# Walking the interface between a minibinder and an acetyltransferase

The binder covers a mixed surface on its target, a RimJ/RimL family protein N-acetyltransferase from Arthrobacter. On one side, a helix and the loop before it display aromatic and aliphatic side chains bordered by charges. On the other, strands and loops offer further side chains and exposed backbone.

Target sequence: MLLKAATPEDLGAYLHGGAESLAAVLGVSIPAGWPEYPWLIDFTLKALLKQPGQAEWRMYYFLDPELGVLLGSGGYKGPPKNGTVEIGYEIAPGFRGQGYATAAVRQLVDRAFNTVEVAAVEARTLPHTNASGAVLTKAGFACQGIVPDEQTGQAWLWRKTRPEHDP

Starting binder, 68 residues: MSNSDRAVSTEEFFEVAREVVAKFEKEEGRPITRSELINNTGKAFSDEGVYLSPLRAVQLTDKYLASQ

In silico complex, binder last:
């Protein structure tokens, strides 16, 4: 699995020409049902045009170069804040249940911890047992319980802290 | 700090959701689906430079639909 940072060029290609234009730019096929949350592509483009230096802390495509396909997407919800980054991800429906989500999360975590100021990686899920929580557990996250975010408290917060002797 | 760093309130979301539903049903001549409502409200906030996470969008959409 290859994580490729999104650029204004490829995000713009999707917004103006859809999956076909993005496929041409990335050199891979785009599976049915991706993206599940297309406004994130628009928001990411606007964020990168405003702050181009943040590209490494935004969206990544999850690619399989041998199959020539996009598996999904995810990444960071901005640069580190107080030593913490938050991640999100989606896997295209036809590729779910095959370990791709766990592999993507592990790579995002490893990449984040290559930045010395990052002490922890966080994620949020709906507050019940689900596939997202199983992925995070396999990737070494610990559920912190419900968090008092924006008065809802409607999410479980998951956290993984930097290993003390990370090679 | 930009609007992208703040939470979208229930009141603010419901106001946008009502407008999205009214516009969609007028233009398309059919009821909006849950997925269409999620995506059109997400787009509406993105157009204003306001981040709406997928988790928050799902929660607020389901809360809105339950209130109808």
């Amino acid at each position: 699995m290859l994580l490729k940072a999104a650029t204004p060029e490829d995000l713009g290609a999707y917004l103006h020409g859809g999956a076909e234009s993005l496929a041409a730019v990335l050199g891979v096929s785009i599976p049915a049902g991706w993206p599940e949350y297309p406004w994130l592509i628009d928001f990411t483009l606007k964020a990168l045009l405003k702050q181009p230096g943040q590209a490494e802390w935004r969206m990544y495509y999850f690619l399989d170069p041998e199959l020539g396909v996009l598996l999904g997407s995810g990444g960071y919800k901005g640069p580190p804040k107080n030593g913490t980054v938050e991640i999100g991800y989606e896997i295209a429906p036809g590729f779910r249940g095959q370990g791709y989500a766990t592999a993507a999360v592990r790579q995002l975590v490893d990449r984040a911890f290559n930045t010395v100021e990052v002490a922890a990686v966080e994620a949020r899920t709906l507050p019940h047992t689900n596939a997202s929580g199983a992925v995070l557990t396999k990737a070494g996250f610990a559920c912190q319980g419900i968090v008092p975010d924006e008065q809802t408290g409607q999410a479980w917060l998951w956290r993984k802290t930097r290993p003390e002797h990370d090679p | 700090m930009s609007n992208s760093d703040r939470a979208v309130s229930t009141e603010e979301f419901f106001e946008v959701a009502r407008e999205v539903v009214a516009k969609f049903e007028k233009e398309e001549g059919r009821p909006i689906t849950r997925s269409e409502l999620i995506n059109n409200t997400g787009k509406a906030f993105s157009d204003e430079g306001v981040y709406l996470s997928p988790l928050r969008a799902v929660q607020l959409t389901d809360k809105y639909l339950a209130s109808q």

All structures and outcomes here are computed, and none is measured. Each mutant is compared with the parent sequence, meaning the best design so far, and edits always refer to the binder.

## The target helix and its flanks

The mutant V50→I/Y51→D is predicted to be neutral. Both positions lie in the loop between the binder's second and third helices. Residue 50 only grazes target F43 either way, and aspartate still rests against F43 as tyrosine does, which suggests that the ring is dispensable in this pose. The parent sequence stays.

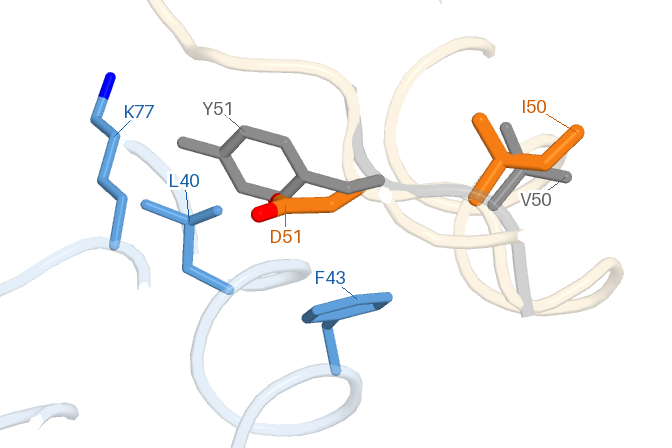
Y51→D and V50→I near target L40, F43 and K77, with old side chains gray, new ones orange and target residues blue. Here and below, any dashes link polar atoms that lie close in one sampled model; a bond that most other predictions lack is treated as absent in the text.

A7→L/N39→D comes out behind in the prediction. Binder residue 7, in the N-terminal loop, moves from target E150 to Q151, while residue 39, in helix 2, keeps its contact with target P38. These small changes do not explain the loss.

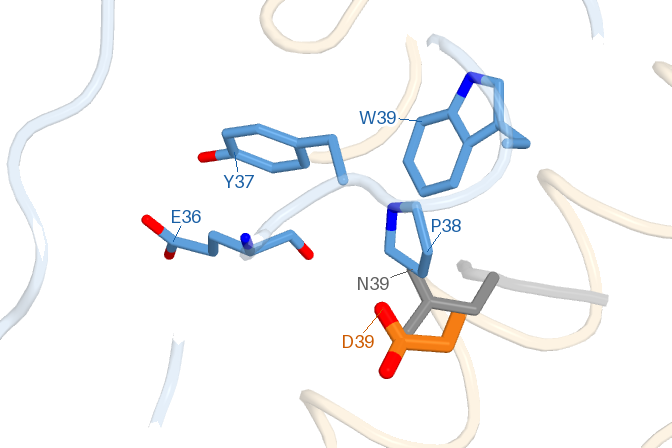
N39→D beside target E36, Y37, P38 and W39.

D47→Q/Y51→D/P54→I/Q59→F is predicted to be strongly deleterious, and the binder cannot be placed reliably. In the parent sequence, helix 3 sets P54 against target Y37 and L40, while Q59 touches target L126 and hydrogen-bonds to the backbone of Q154. Phenylalanine's side chain cannot make that bond, one plausible cost among four simultaneous edits.

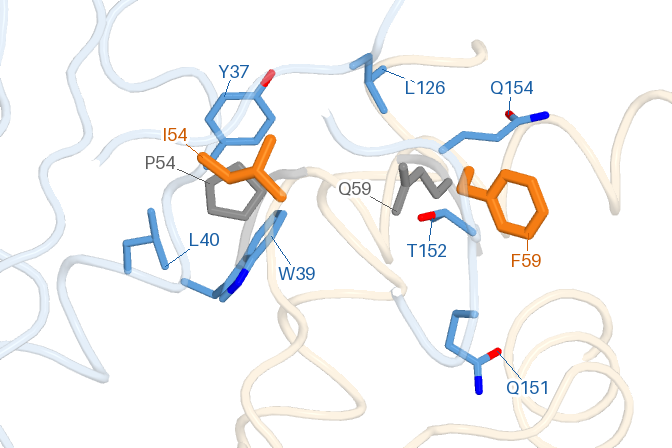
Q59→F and P54→I with target Y37, L40, L126 and Q154.

For Y51→D/P54→L, the prediction is neutral. D51 stays on target F43, and leucine keeps proline's partners while also reaching target W39. Elsewhere, binder G42 gains a backbone hydrogen bond to W39, but binder S46 loses its bond to target D42. Gains and losses may cancel, and neither edit is kept.

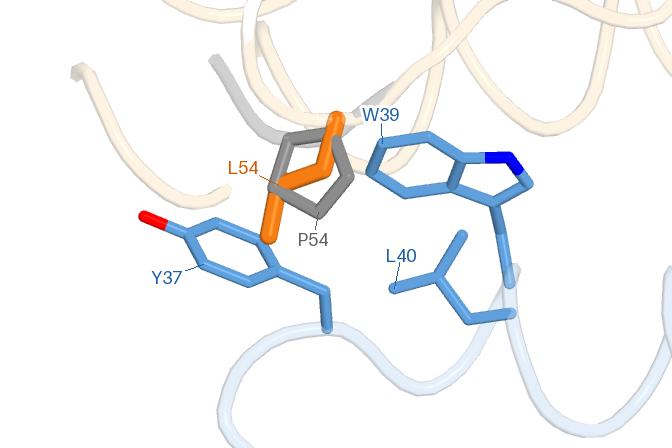
P54→L among target Y37, W39 and L40.

The mutant N39→L/S46→E/P54→W/R56→Y falls far behind in the prediction, with no dependable pose. The original residues meet target P38, W39, Y37 and T152, respectively. Glutamate would put a negative charge where serine hydrogen-bonds to the acidic target D42, and tryptophan may be too large for proline's place, although neither idea is tested alone.

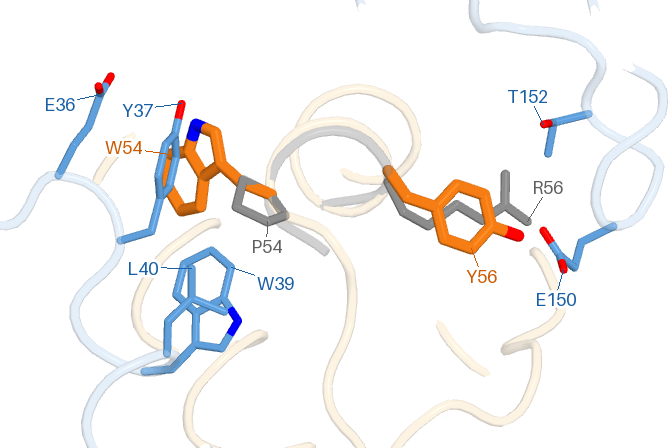
P54→W and R56→Y laid onto the parent sequence's pose, near target Y37, W39, L40 and T152.

I38→W/P54→L is predicted to be deleterious. Tryptophan in helix 2 touches target Y37 as well as W39, and L54 retains target Y37 and L40. Since P54→L also appears in a neutral mutant, suspicion falls on the tryptophan, or on two enlarged side chains crowding Y37.

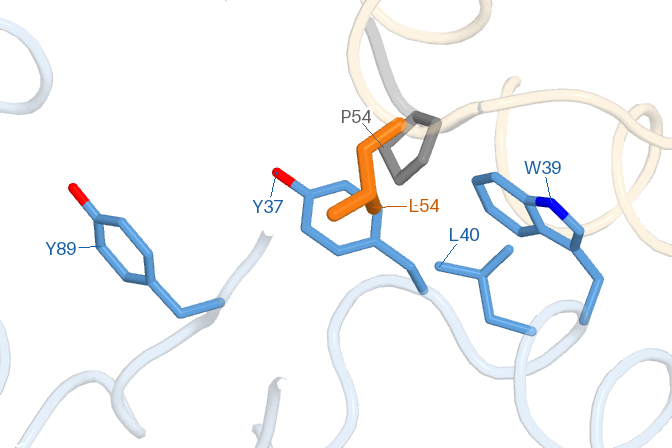
P54→L with target Y37, W39, L40 and Y89.

## The binder's C-terminal end and second helix

A66→K/S67→E comes out level in the prediction and is not retained. These positions at the end of helix 3 make no lasting contact with the target before or after, which probably explains why they accept charges.

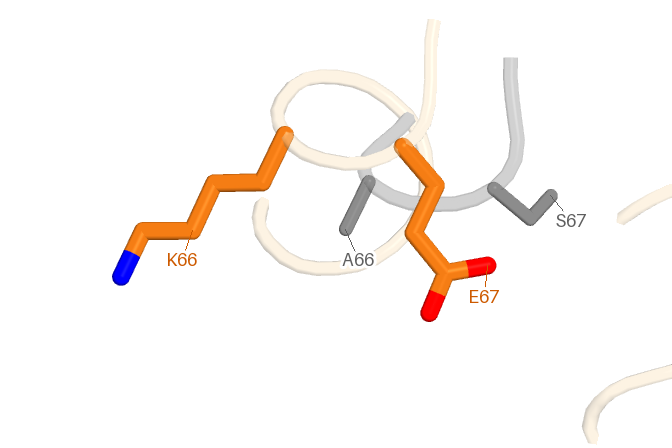
A66→K and S67→E, with no target residue near enough to draw.

With K43→L/Y51→D, the design comes out behind in the prediction. Lysine in helix 2 only brushes target W39, whereas leucine settles against it, and D51 still meets target F43. The neutral mutants containing Y51→D make K43→L the likelier cause, but the contacts give no reason. Added hydrophobic contact does not guarantee a gain.

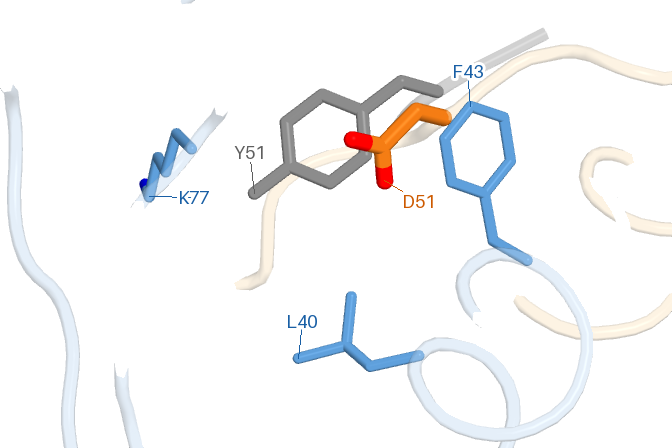
Y51→D near target L40, F43 and K77.

## Around target P38 and W39

N39→H/Y51→M is predicted to be beneficial and becomes the parent sequence. Histidine keeps target P38 and adds a hydrogen bond to the backbone of target P35. The flexible methionine spans target W39 and F43, while its backbone bonds to target Q151. The pose also shifts, bringing binder S35 and I38 against target E36 and drawing I38 off W39, so the gain may reflect the whole rearrangement.

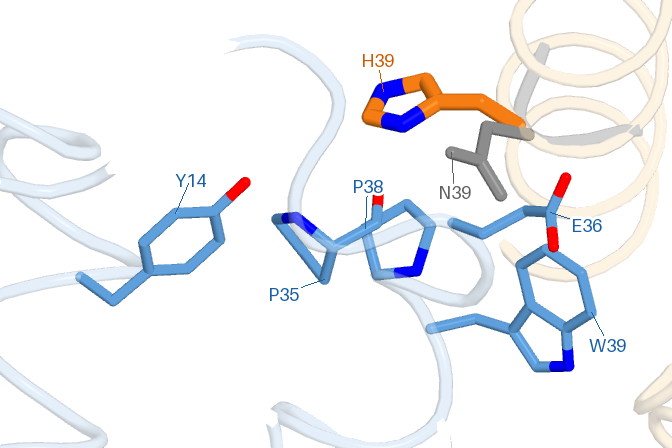
N39→H near target P35, E36, P38 and W39, with the old binder laid onto the new pose.

I38→M/H39→D/M51→Y/L52→W comes out ahead in the prediction, and all four edits are carried forward. Binder residue 52 already makes a backbone hydrogen bond to target W39, and tryptophan adds packing against that residue. In another shifted pose, M38 exchanges target E36 for W39, and the restored Y51 lies against target L40, F43 and K77. D39 keeps target P38 but gives up histidine's hydrogen bond.

Fuller enclosure of target W39 is a reasonable explanation. Aspartate at binder position 39 now appears in both a losing and a winning mutant, so its own value is unclear.

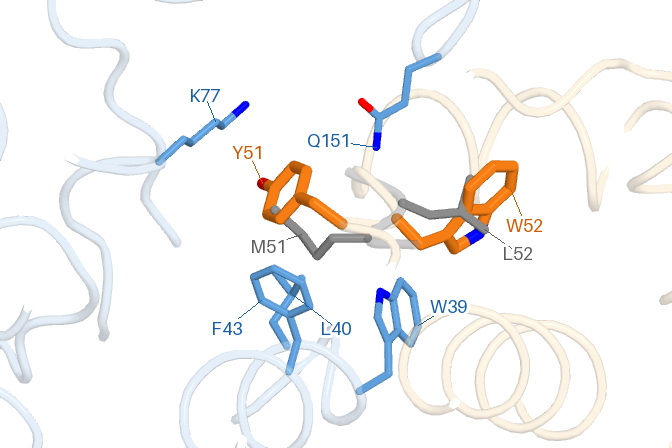
M51→Y and L52→W with target W39, L40, F43, K77 and Q151, the old binder laid onto the new pose.

S53→Q/A57→Y is predicted to be strongly deleterious, leaving no trustworthy pose. In the parent sequence, loop residue S53 skims target Q151 and T152, and A57 in helix 3 sits against target W39. A site filled by a methyl group may have no room for a tyrosine ring, though glutamine could also contribute.

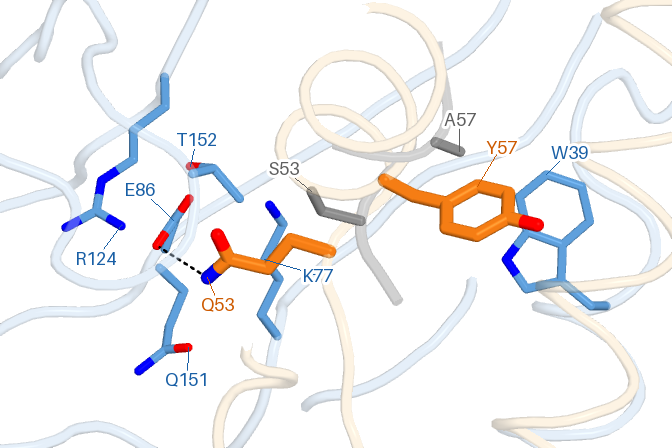
S53→Q and A57→Y near target W39, Q151 and T152.

The prediction puts D47→G/P54→V far behind, again without a reliable placement. Binder D47 lies near the like charge of target D42 but also forms a salt bridge with target K46. Glycine removes that bridge and may loosen helix 2. Valine replaces the rigid proline that meets target Y37 and L40, and either edit could be responsible.

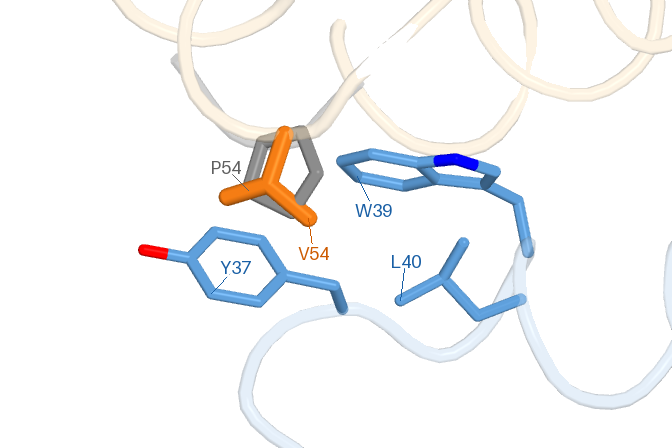
P54→V beside target Y37, W39 and L40.

## The acidic rim and the strands

D5→Y/A7→R/M38→D/D39→M is predicted to be deleterious. As the pose shifts, the binder's N-terminal loop gains contacts, with Y5 on target F43 and R7 bonding to the backbone of target Q151. However, residue 38 leaves target Y37 and W39 and brings a negative charge beside E36, while residue 39 moves from target P38 to G33. Repulsion and lost aromatic packing plausibly outweigh the additions.

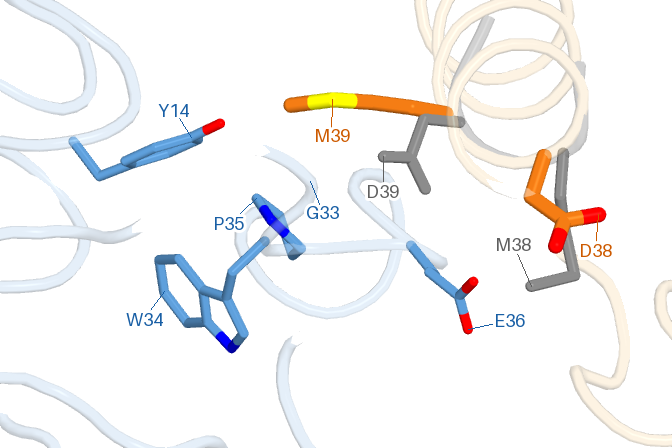
D39→M and M38→D near target G33, P35 and E36, with the old binder laid onto the new pose.

The mutant Y51→D/L55→A comes out behind in the prediction. Aspartate keeps only target F43, losing L40, K77 and the backbone bond to Q151. In helix 3, alanine keeps target L126 but no longer reaches T125 or A155. Both edits thin the interface, and Y51 has more contacts to lose here than in the starting pose.

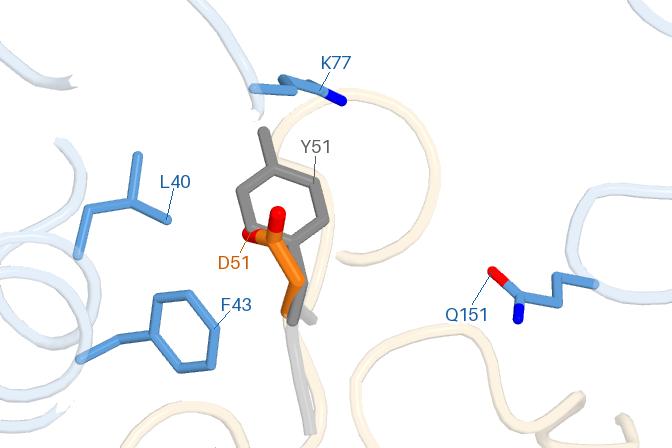
Y51→D with target L40, F43, K77 and Q151.

A7→I/V50→D is predicted to be neutral, so the parent sequence stands. Residue 7 loses its faint contact with target E150, and residue 50 remains at the fringe of target F43. Both loop positions appear peripheral.

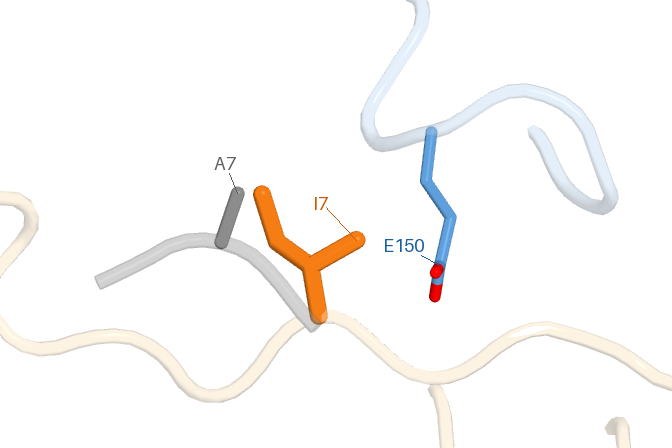
A7→I near target E150.

S35→K/V58→I comes out ahead in the prediction, and both edits are kept. Serine in helix 2 has no stable partner on the target, whereas the longer lysine hydrogen-bonds to the backbone of target E36, and its charge may suit that acidic edge. I58 in helix 3 lightly touches target L126 as well as Y37. Lysine offers the clearer explanation, but it is not tested alone.

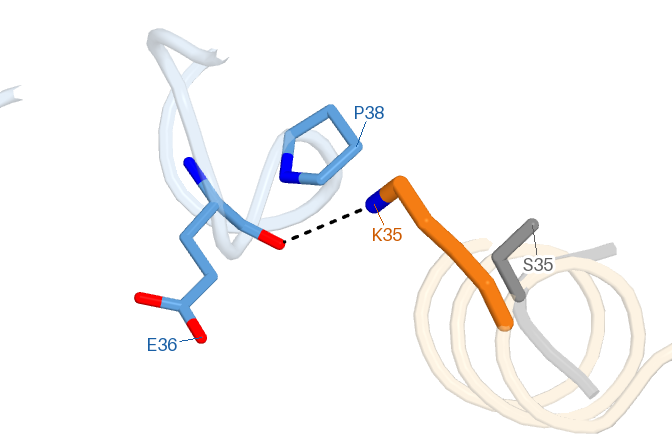
S35→K beside target E36 and P38.

## The whole interface

The best design overall carries S35→K/I38→M/N39→D/L52→W/V58→I and comes out far ahead of the start in the prediction, with a confidently modelled interface.

Final sequence: MSNSDRAVSTEEFFEVAREVVAKFEKEEGRPITRKELMDNTGKAFSDEGVYWSPLRAIQLTDKYLASQ

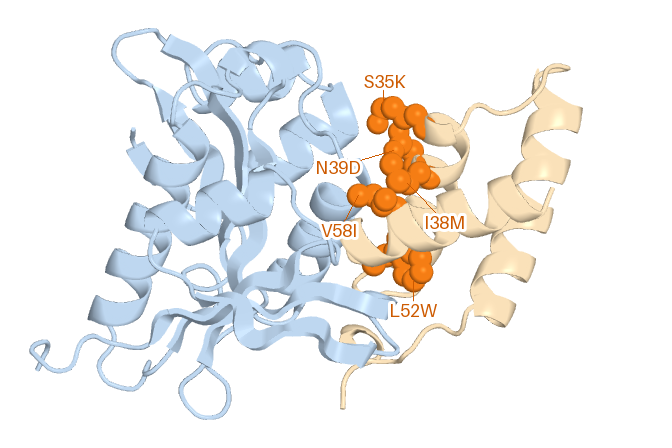
The whole final complex, with the target pale blue, the binder pale orange and side chains that differ from the start as orange spheres.

The predictions favor a binder that surrounds target W39 with nonpolar side chains: methionine at 38, tryptophan at 52 and a small alanine at 57. Beside them, binder Y51 covers target L40 and F43, and P54 fits against target Y37 and L40. Toward the strands, the favored design has leucine at 55 for packing, with R56 and Q59 hydrogen-bonding to the target backbone. Polar residues suit the rim, where binder K35 reaches target E36, S46 bonds to target D42, and D47 pairs with target K46.

Because the edits come in groups, preferences at single positions remain inferences. The predictions disfavor mutants with bulky aromatics at binder positions 38, 54, 57 or 59, acids at 38 or 46 near the target's own acids, or shortened side chains at 47 or 55. Proline is the safest choice at 54, where only leucine appears in a neutral mutant. Positions 50, 66 and 67 make little or no contact and appear freest to vary.